The target is an SCP2 domain-containing protein from Bacillaceae: MEIKEWVGQAKNLFIKKEYLQIILPIEEKIVEFNGINEKLFVRFSKKAPFIEVIDRSIPQLRVNFTKDGWESLYSGSQRLSLLLKLKDASFDGNYRLLLLIETIFQYTSVESDKKLLENC

The starting binder is a nanobody, numbered sequentially along its chain: EVQLVESGGGVVQPGGSLRLSCAASGSTFGRIMMAWYRQAPGKQRELVALIFSSGLAASADSVKGRFTISRVNAKDTVYLQMNSLRPEDTALYYCYMLKKLRGVEYDYWGQGTLVTVSS

The two are predicted to dock like this:
């Protein structure tokens, strides 16, 4: 799945689950996502449309993924914090935004029962 | 089955502070979020603050800067630190947990702890 498609799922999450809007930044923040064959700048804000792909801008967070890192994060088989330790992801910038991204993945991914059991 | 037990409610003067605790018993596998909600007489239940397993936390605009949710990393206990309390904060405060297992969401509520802010 492309990063742009995940951004669409994340946007729909915040529309559907209104209570989650509380975690969005009051002042809009920009995250640069760098993945396989993709570079996106995404605006996050408490004001609708909440999450939006935008033109190149100065980001408060850059996140980079390997192919395998992105696939495992999207599927829910790995958490972002573990990918960072394994160097299948890297970041530079605002840590609260990094936590926001990881939190959204917890909602959009379907964790396998094997993964939950192994983390015991 | 998860059970949530709140404590720390009571009577306090305006400007005072209280710390609520919520202890979870049972399995916490799949927990993604814990929260505090409150309900005043004649009003709808409202979100006060939430914290995710990632550590990301936020408070509702009505209590921002005054109430802070936190969690002890080694335990499934959350706290709500309430400072600069006002009469309008008087309510029954509920602990909430959201779990997600195999794509299915499970939610759990405590019985509530009463907070009364009055002179």
């Amino acid at each position: 799945m492309e990063i742009k498609e995940w951004v669409g799922q994340a946007k729909n999450l915040f529309i559907k689950k209104e209570y989650l809007q509380i975690i969005l930044p009051i002042e809009e923040k920009i995250v640069e996502f760098n993945g396989i064959n993709e570079k996106l700048f995404v605006r996050f804000s408490k004001k609708a449309p909440f999450i939006e792909v935008i033109d190149r801008s100065i980001p408060q967070l850059r996140v980079n993924f390997t192919k395998d890192g992105w696939e495992s994060l999207y599927s829910g088989s790995q958490r972002l914090s573990l990918l960072l330790k394994l160097k299948d992801a890297s970041f530079d910038g605002n840590y609260r935004l990094l936590l926001l991204i990881e939190t959204i993945f917890q909602y959009t991914s379907v964790e396998s029962d094997k993964k939950l059991l192994e983390n015991c | 089955e998860v059970q949530l037990v709140e404590s720390g409610g009571g009577v306090v003067q305006p400007g005072g502070s209280l710390r609520l605790s919520c202890a979870a018993s049972g399995s916490t596998f799949g927990r993604i979020m814990m929260a505090w909600y409150r309900q005043a007489p004649g009003k709808q239940r409202e979100l006060v603050a939430l914290i995710f397993s990632s550590g990301l936390a936020a408070s509702a605009d009505s209590v921002k800067g005054r109430f802070t949710i936190s969690r002890v990393n080694a335990k499934d206990t959350v706290y709500l630190q309430m400072n600069s309390l006002r009469p309008e904060d008087t309510a029954l405060y509920y602990c909430y947990m959201l779990k997600k297992l195999r794509g299915v969401e499970y939610d759990y509520w405590g019985q509530g702890t009463l907070v009364t802010v009055s002179s």

Nothing here is measured: every structure and every effect on binding comes from computational prediction.

The first variant puts tyrosine in place of Phe29 and arginine in place of Ile32 in CDR1, with aspartate for Leu98 and serine for Gly103 in CDR3. Ile32 and Leu98 rest on the target's Tyr107, Gly103 grazes its Val110, and Phe29 has no lasting contact. Does predicted binding go up, down, or stay flat?

Down, so the starting design remains the reference, the best so far. The binder shifts, and of the new residues only Asp98 finds a partner, hydrogen-bonding to the target's Tyr19. Two hydrogen bonds and a salt bridge disappear elsewhere. Charges may suit the Tyr107 surface poorly, though no swap is tested alone.

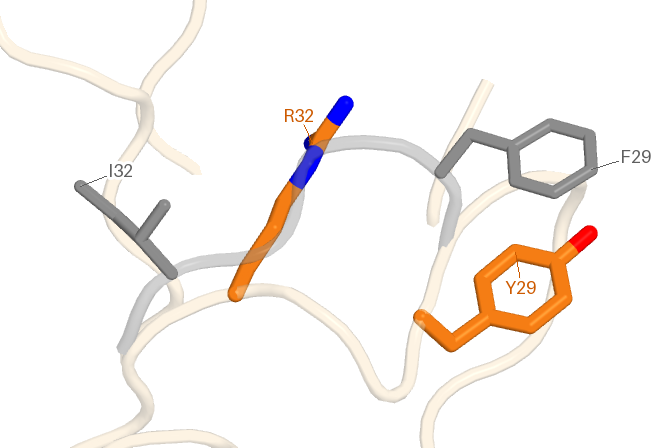
Tyrosine for Phe29 and arginine for Ile32, with old side chains gray and overlaid on the new pose, new ones orange, and no target residue (blue elsewhere) near enough to draw. Throughout, dashed lines are the polar contacts of just the one model drawn; the discussion ignores those that don't recur across predictions.

The next variant has serine in place of Phe29, leucine for Ile32, valine for Leu98 and arginine for CDR3's Lys99, which has no stable contact. Could removing the two side chains that lie against the target's Tyr107 weaken the interaction?

Unlikely; it is predicted to strengthen, and this becomes the reference. Leu32 lies against the target's Gln106 as well as Tyr107, Val98 brushes Tyr19, and Ser29 and Arg99 stay free. Leucine's wider coverage may help, but the credit belongs to the group.

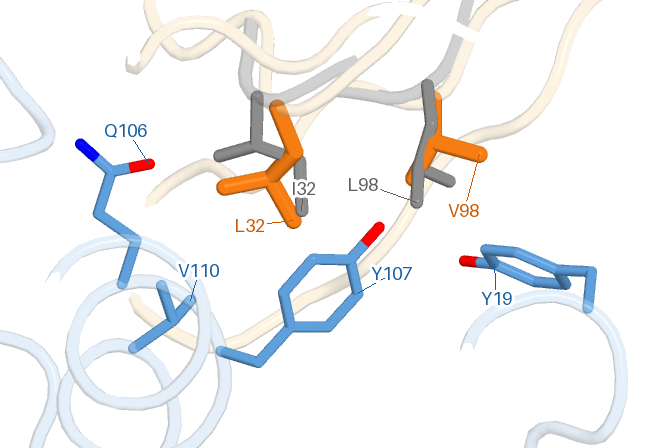
Leucine for Ile32 and valine for Leu98, with target Tyr19, Gln106, Tyr107 and Val110.

Imagine the reference with tyrosine in place of Ser54, a CDR2 residue that touches the target's Glu102 and hydrogen-bonds to its Thr103. How would affinity compare?

Predicted affinity is lower, and the swap is dropped. The ring reaches the target's Arg79, Glu102 and Gln106, but the Thr103 bond vanishes and the binder's Leu56 leaves target Leu100. Extra surface apparently cannot replace a small, well-placed polar group.

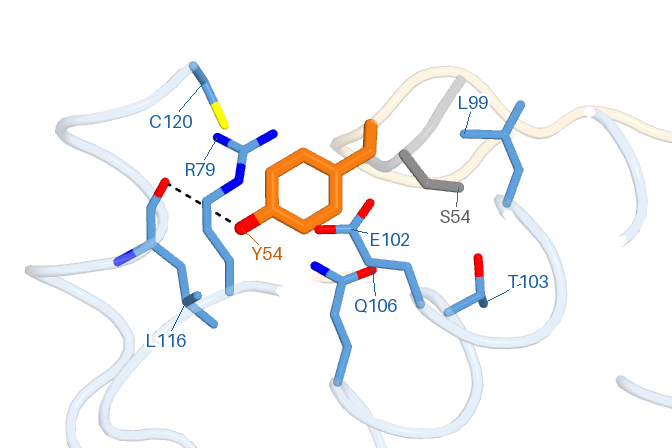
Tyrosine for Ser54, with target residues including Arg79, Glu102, Thr103 and Gln106.

Leu101 in CDR3 has no consistent partner. With phenylalanine in its place, does the binder hold on more or less avidly?

Apparently neither; modelled binding is about the same, and leucine stays. The ring finds no partner either, which probably explains the indifference.

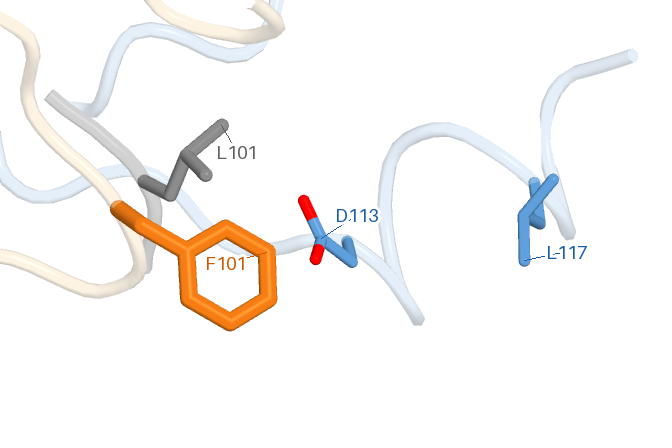
Phenylalanine for Leu101, with target Asp113 and Leu117.

In CDR2, Leu50 and Ala58 touch the target's Ile22, while Phe52 sits against its Leu20, Ile23, Thr103 and Tyr107. In the model, do lysine in place of Leu50, histidine for Phe52, leucine for Ala58 and tyrosine for the unengaged Leu101 tighten or loosen the complex?

They loosen the modelled complex drastically and are discarded. The binder can no longer be placed reliably. Charge, polarity or crowding on this greasy patch could be responsible, but the swaps cannot be separated.

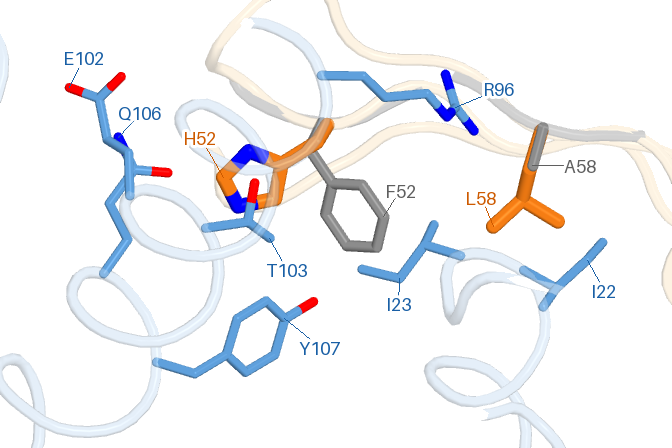
Histidine for Phe52 and leucine for Ala58, overlaid on the earlier pose, with target residues including Ile22, Ile23 and Tyr107.

Leu56 in CDR2 nestles among the target's Ile23, Arg96, Leu99 and Leu100. Is a variant with arginine in its place likely to gain or lose affinity?

It is predicted to lose a great deal, so leucine stays. Again no dependable binding arrangement emerges. Arginine would presumably bury a charge among hydrophobic side chains, next to the target's positive Arg96.

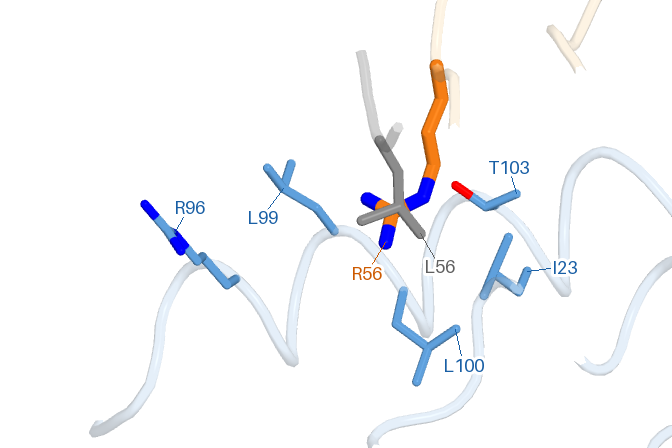
Arginine for Leu56, with target Ile23, Arg96, Leu99, Leu100 and Thr103.

Now take asparagine in place of Ser54, which meets the target's Glu102 and Thr103. Is predicted binding up, down, or flat?

Up, making this the reference. Asn54 hydrogen-bonds to the target's Thr103, Glu102 and Leu99 backbone, and also leans on Leu99. The binder's Lys100 adds a bond to the backbone of target Gln106. A compact amide that both donates and accepts hydrogen bonds seems well matched to this site.

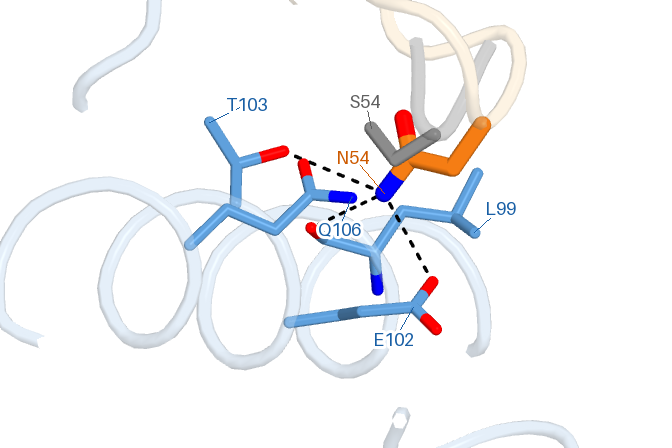
Asparagine for Ser54, with target Leu99, Glu102, Thr103 and Gln106.

Glu105 in CDR3 forms a salt bridge with the target's Lys17. Could methionine in its place weaken the interaction?

Unlikely; predicted binding stays similar, and glutamate is retained. Met105 settles against the target's Tyr107, and the binder's framework Leu47 meets target Tyr19. This packing may offset the lost bridge, or the bridge may contribute little.

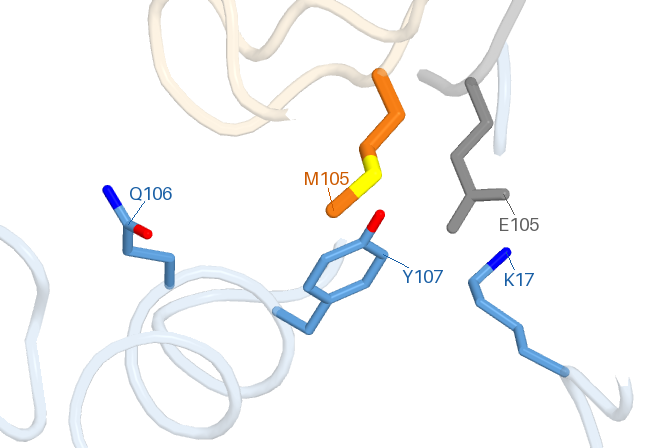
Methionine for Glu105, with target Lys17, Gln106 and Tyr107.

Picture the reference with alanine in place of Phe52, whose ring contacts the target's Leu20, Ile23, Thr103 and Tyr107. How would affinity compare?

Predicted affinity is higher, and this variant becomes the reference. Ala52 keeps only the Thr103 contact, but the binder's Leu47 and Leu50 now both reach the target's Tyr19. Removing the ring may let the surrounding surface seat more snugly.

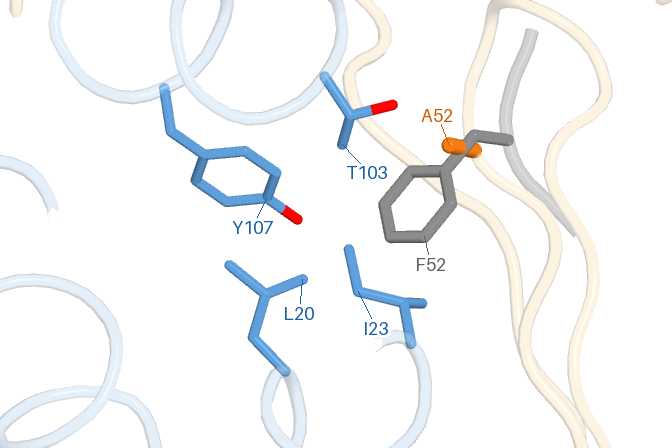
Alanine for Phe52, with target Leu20, Ile23, Thr103 and Tyr107.

Leu101 now rests against the target's Asp113. With methionine in its place, does the binder bind more or less avidly?

Neither, by the prediction, so the reference stands. Met101 only skims Asp113, suggesting that this contact matters little.

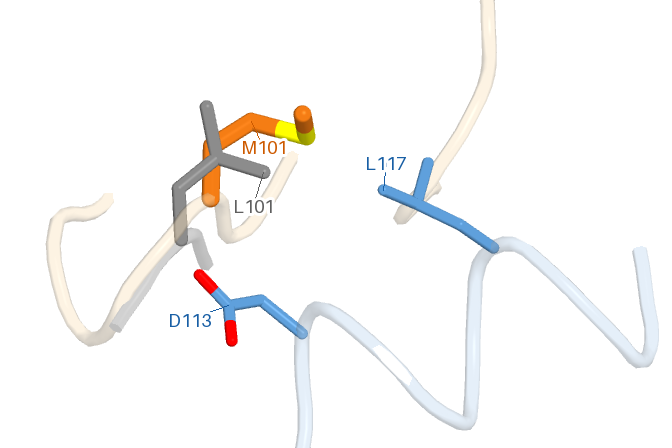
Methionine for Leu101, with target Asp113 and Leu117.

Ala57 in CDR2 hydrogen-bonds through its backbone to the target's Arg96. In the model, does tyrosine in its place tighten or loosen the complex?

Neither; the modelled complex is about as stable, and alanine stays. The Arg96 bond survives, plausibly because it needs no particular side chain, and the ring adds no contact. The binder's Lys100 loses its bond to the backbone of target Ser109 without evident cost.

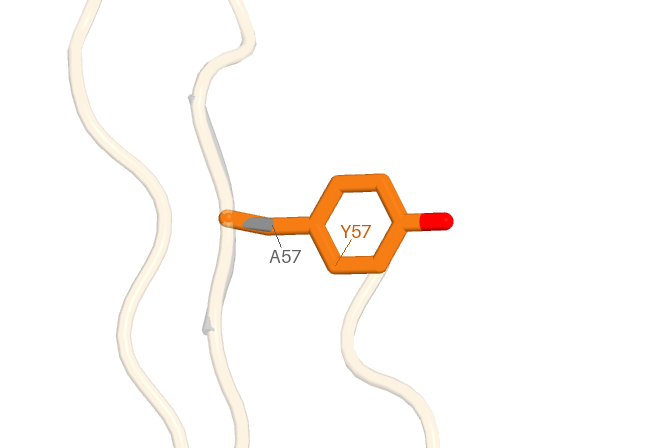
Tyrosine for Ala57, with no target residue near enough to draw.

Consider alanine in place of Leu32, tyrosine for CDR1's Met33, lysine for Val98 and glutamine for Glu105. On the target, Leu32 covers Gln106 and Tyr107, Met33 contacts Tyr19, Val98 grazes it, and Glu105 pairs with Lys17. Is this variant likely to gain or lose affinity?

It is predicted to lose heavily and is set aside. The binder repositions: Ala32 and Lys98 hold nothing, Tyr33 packs and hydrogen-bonds with the target's Tyr107, and Gln105 skims its Val110 and Asp113. Despite new contacts elsewhere, the binder's Lys100 loses its bonds to the backbone of target Tyr107 and Ser109. The lost salt bridge alone seems an unlikely cause, since methionine was tolerated there.

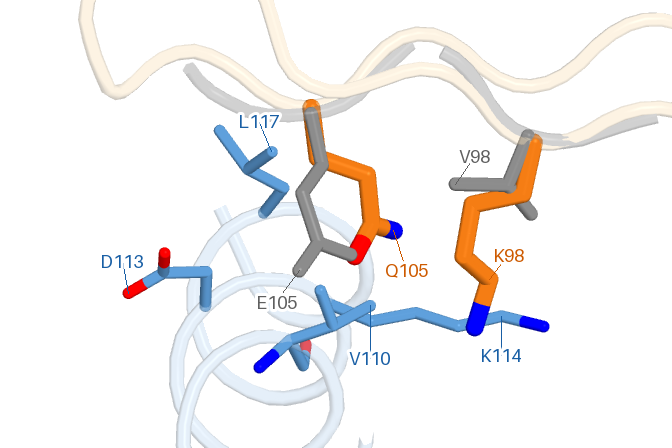
Glutamine for Glu105 and lysine for Val98, with the old binder overlaid on the new pose, beside target Val110, Asp113, Lys114 and Leu117.

Suppose aspartate goes in place of Leu101, which lies on the target's Asp113. Is predicted binding up, down, or flat?

Flat, and the reference holds. Asp101 makes no lasting contact, so it can probably keep clear of the like charge.

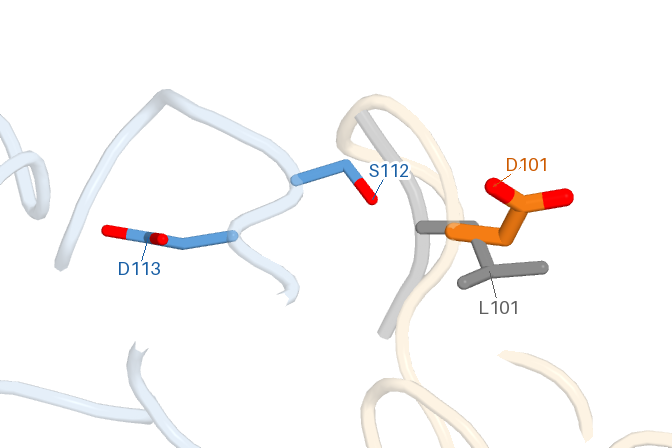
Aspartate for Leu101, with target Ser112 and Asp113.

Gly30 in CDR1 just brushes the target's Asp113. Could histidine in its place weaken the interaction?

Unlikely; computed binding stays similar, and glycine is kept. His30 only grazes the target's Asp113 and Leu117, presumably too lightly to matter.

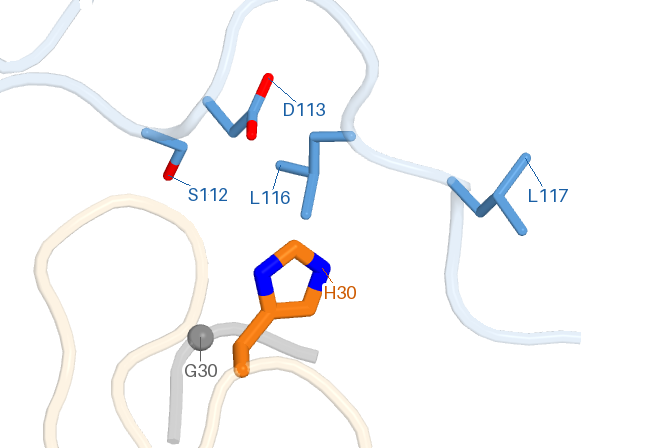
Histidine for Gly30, with target Ser112, Asp113, Leu116 and Leu117.

Imagine methionine in place of Gly103, which lightly touches the target's Val110. How would affinity compare?

Predicted affinity is comparable, so the swap is not adopted. Met103 makes fuller contact with Val110, and the contacts do not explain why this brings no gain.

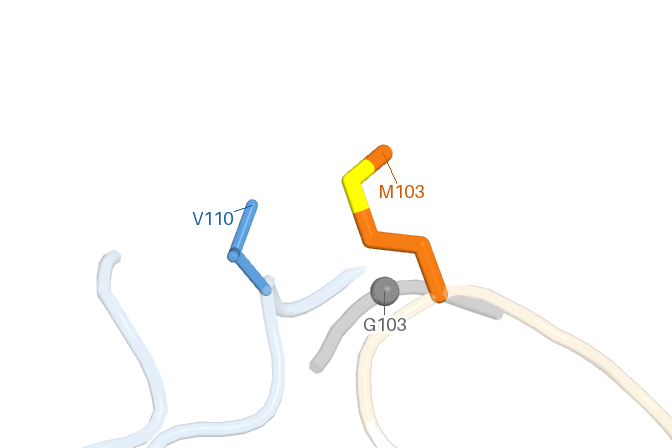
Methionine for Gly103, with target Val110.

Asn54 hydrogen-bonds to the target's Glu102, Thr103 and Leu99 backbone. With aspartate in its place, does the binder bind more or less avidly?

Less avidly, the model suggests, so asparagine stays. Asp54 still touches the target's Leu99 and bonds to Thr103, but loses the other two bonds and puts a negative charge beside Glu102. Since the shapes are so alike, repulsion and the missing hydrogen-bond donor are the likely causes.

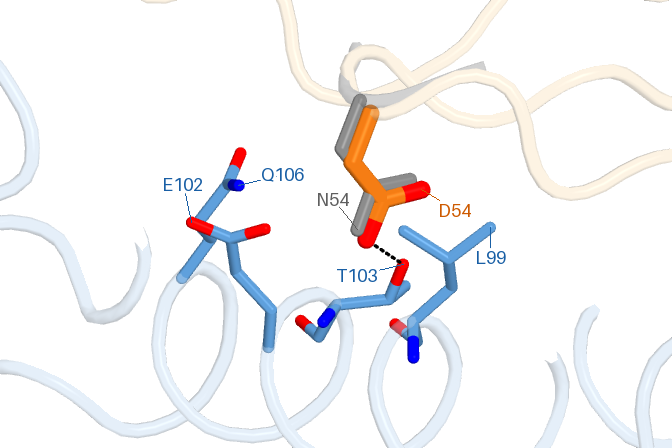
Aspartate for Asn54, with target Leu99, Glu102, Thr103 and Gln106.

The best design carries Ser29, Leu32, Ala52, Asn54, Val98 and Arg99, and is predicted to bind far better than the starting nanobody: EVQLVESGGGVVQPGGSLRLSCAASGSTSGRLMMAWYRQAPGKQRELVALIASNGLAASADSVKGRFTISRVNAKDTVYLQMNSLRPEDTALYYCYMVRKLRGVEYDYWGQGTLVTVSS

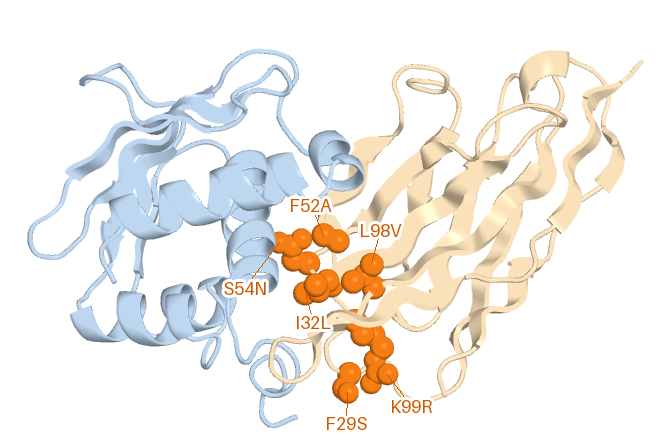
The final complex, with the target pale blue, the binder pale orange, and side chains changed from the start as orange spheres.

The predictions favor a binder that grips the target's helices mainly through CDR2. Binder position 56 wants a hydrophobic side chain such as leucine, against the target's Ile23, Leu99 and Leu100. Position 54 prefers a compact, neutral hydrogen-bonder, best of all asparagine, facing target Glu102 and Thr103. Position 52 does better with alanine than phenylalanine.

Around these, the binder's Met33, Leu47, Leu50 and Ala58 cover the target's Tyr19 and Ile22, and its Leu32 covers Gln106 and Tyr107, though none was varied alone. The binder's Ser53, Ala57 backbone and Lys100 add hydrogen bonds. Single swaps at binder positions 30, 57, 101, 103 and 105 make little predicted difference. The models argue against arginine at 56, aspartate or a bulky ring at 54 and, less certainly, charges at 32, 50 and 98.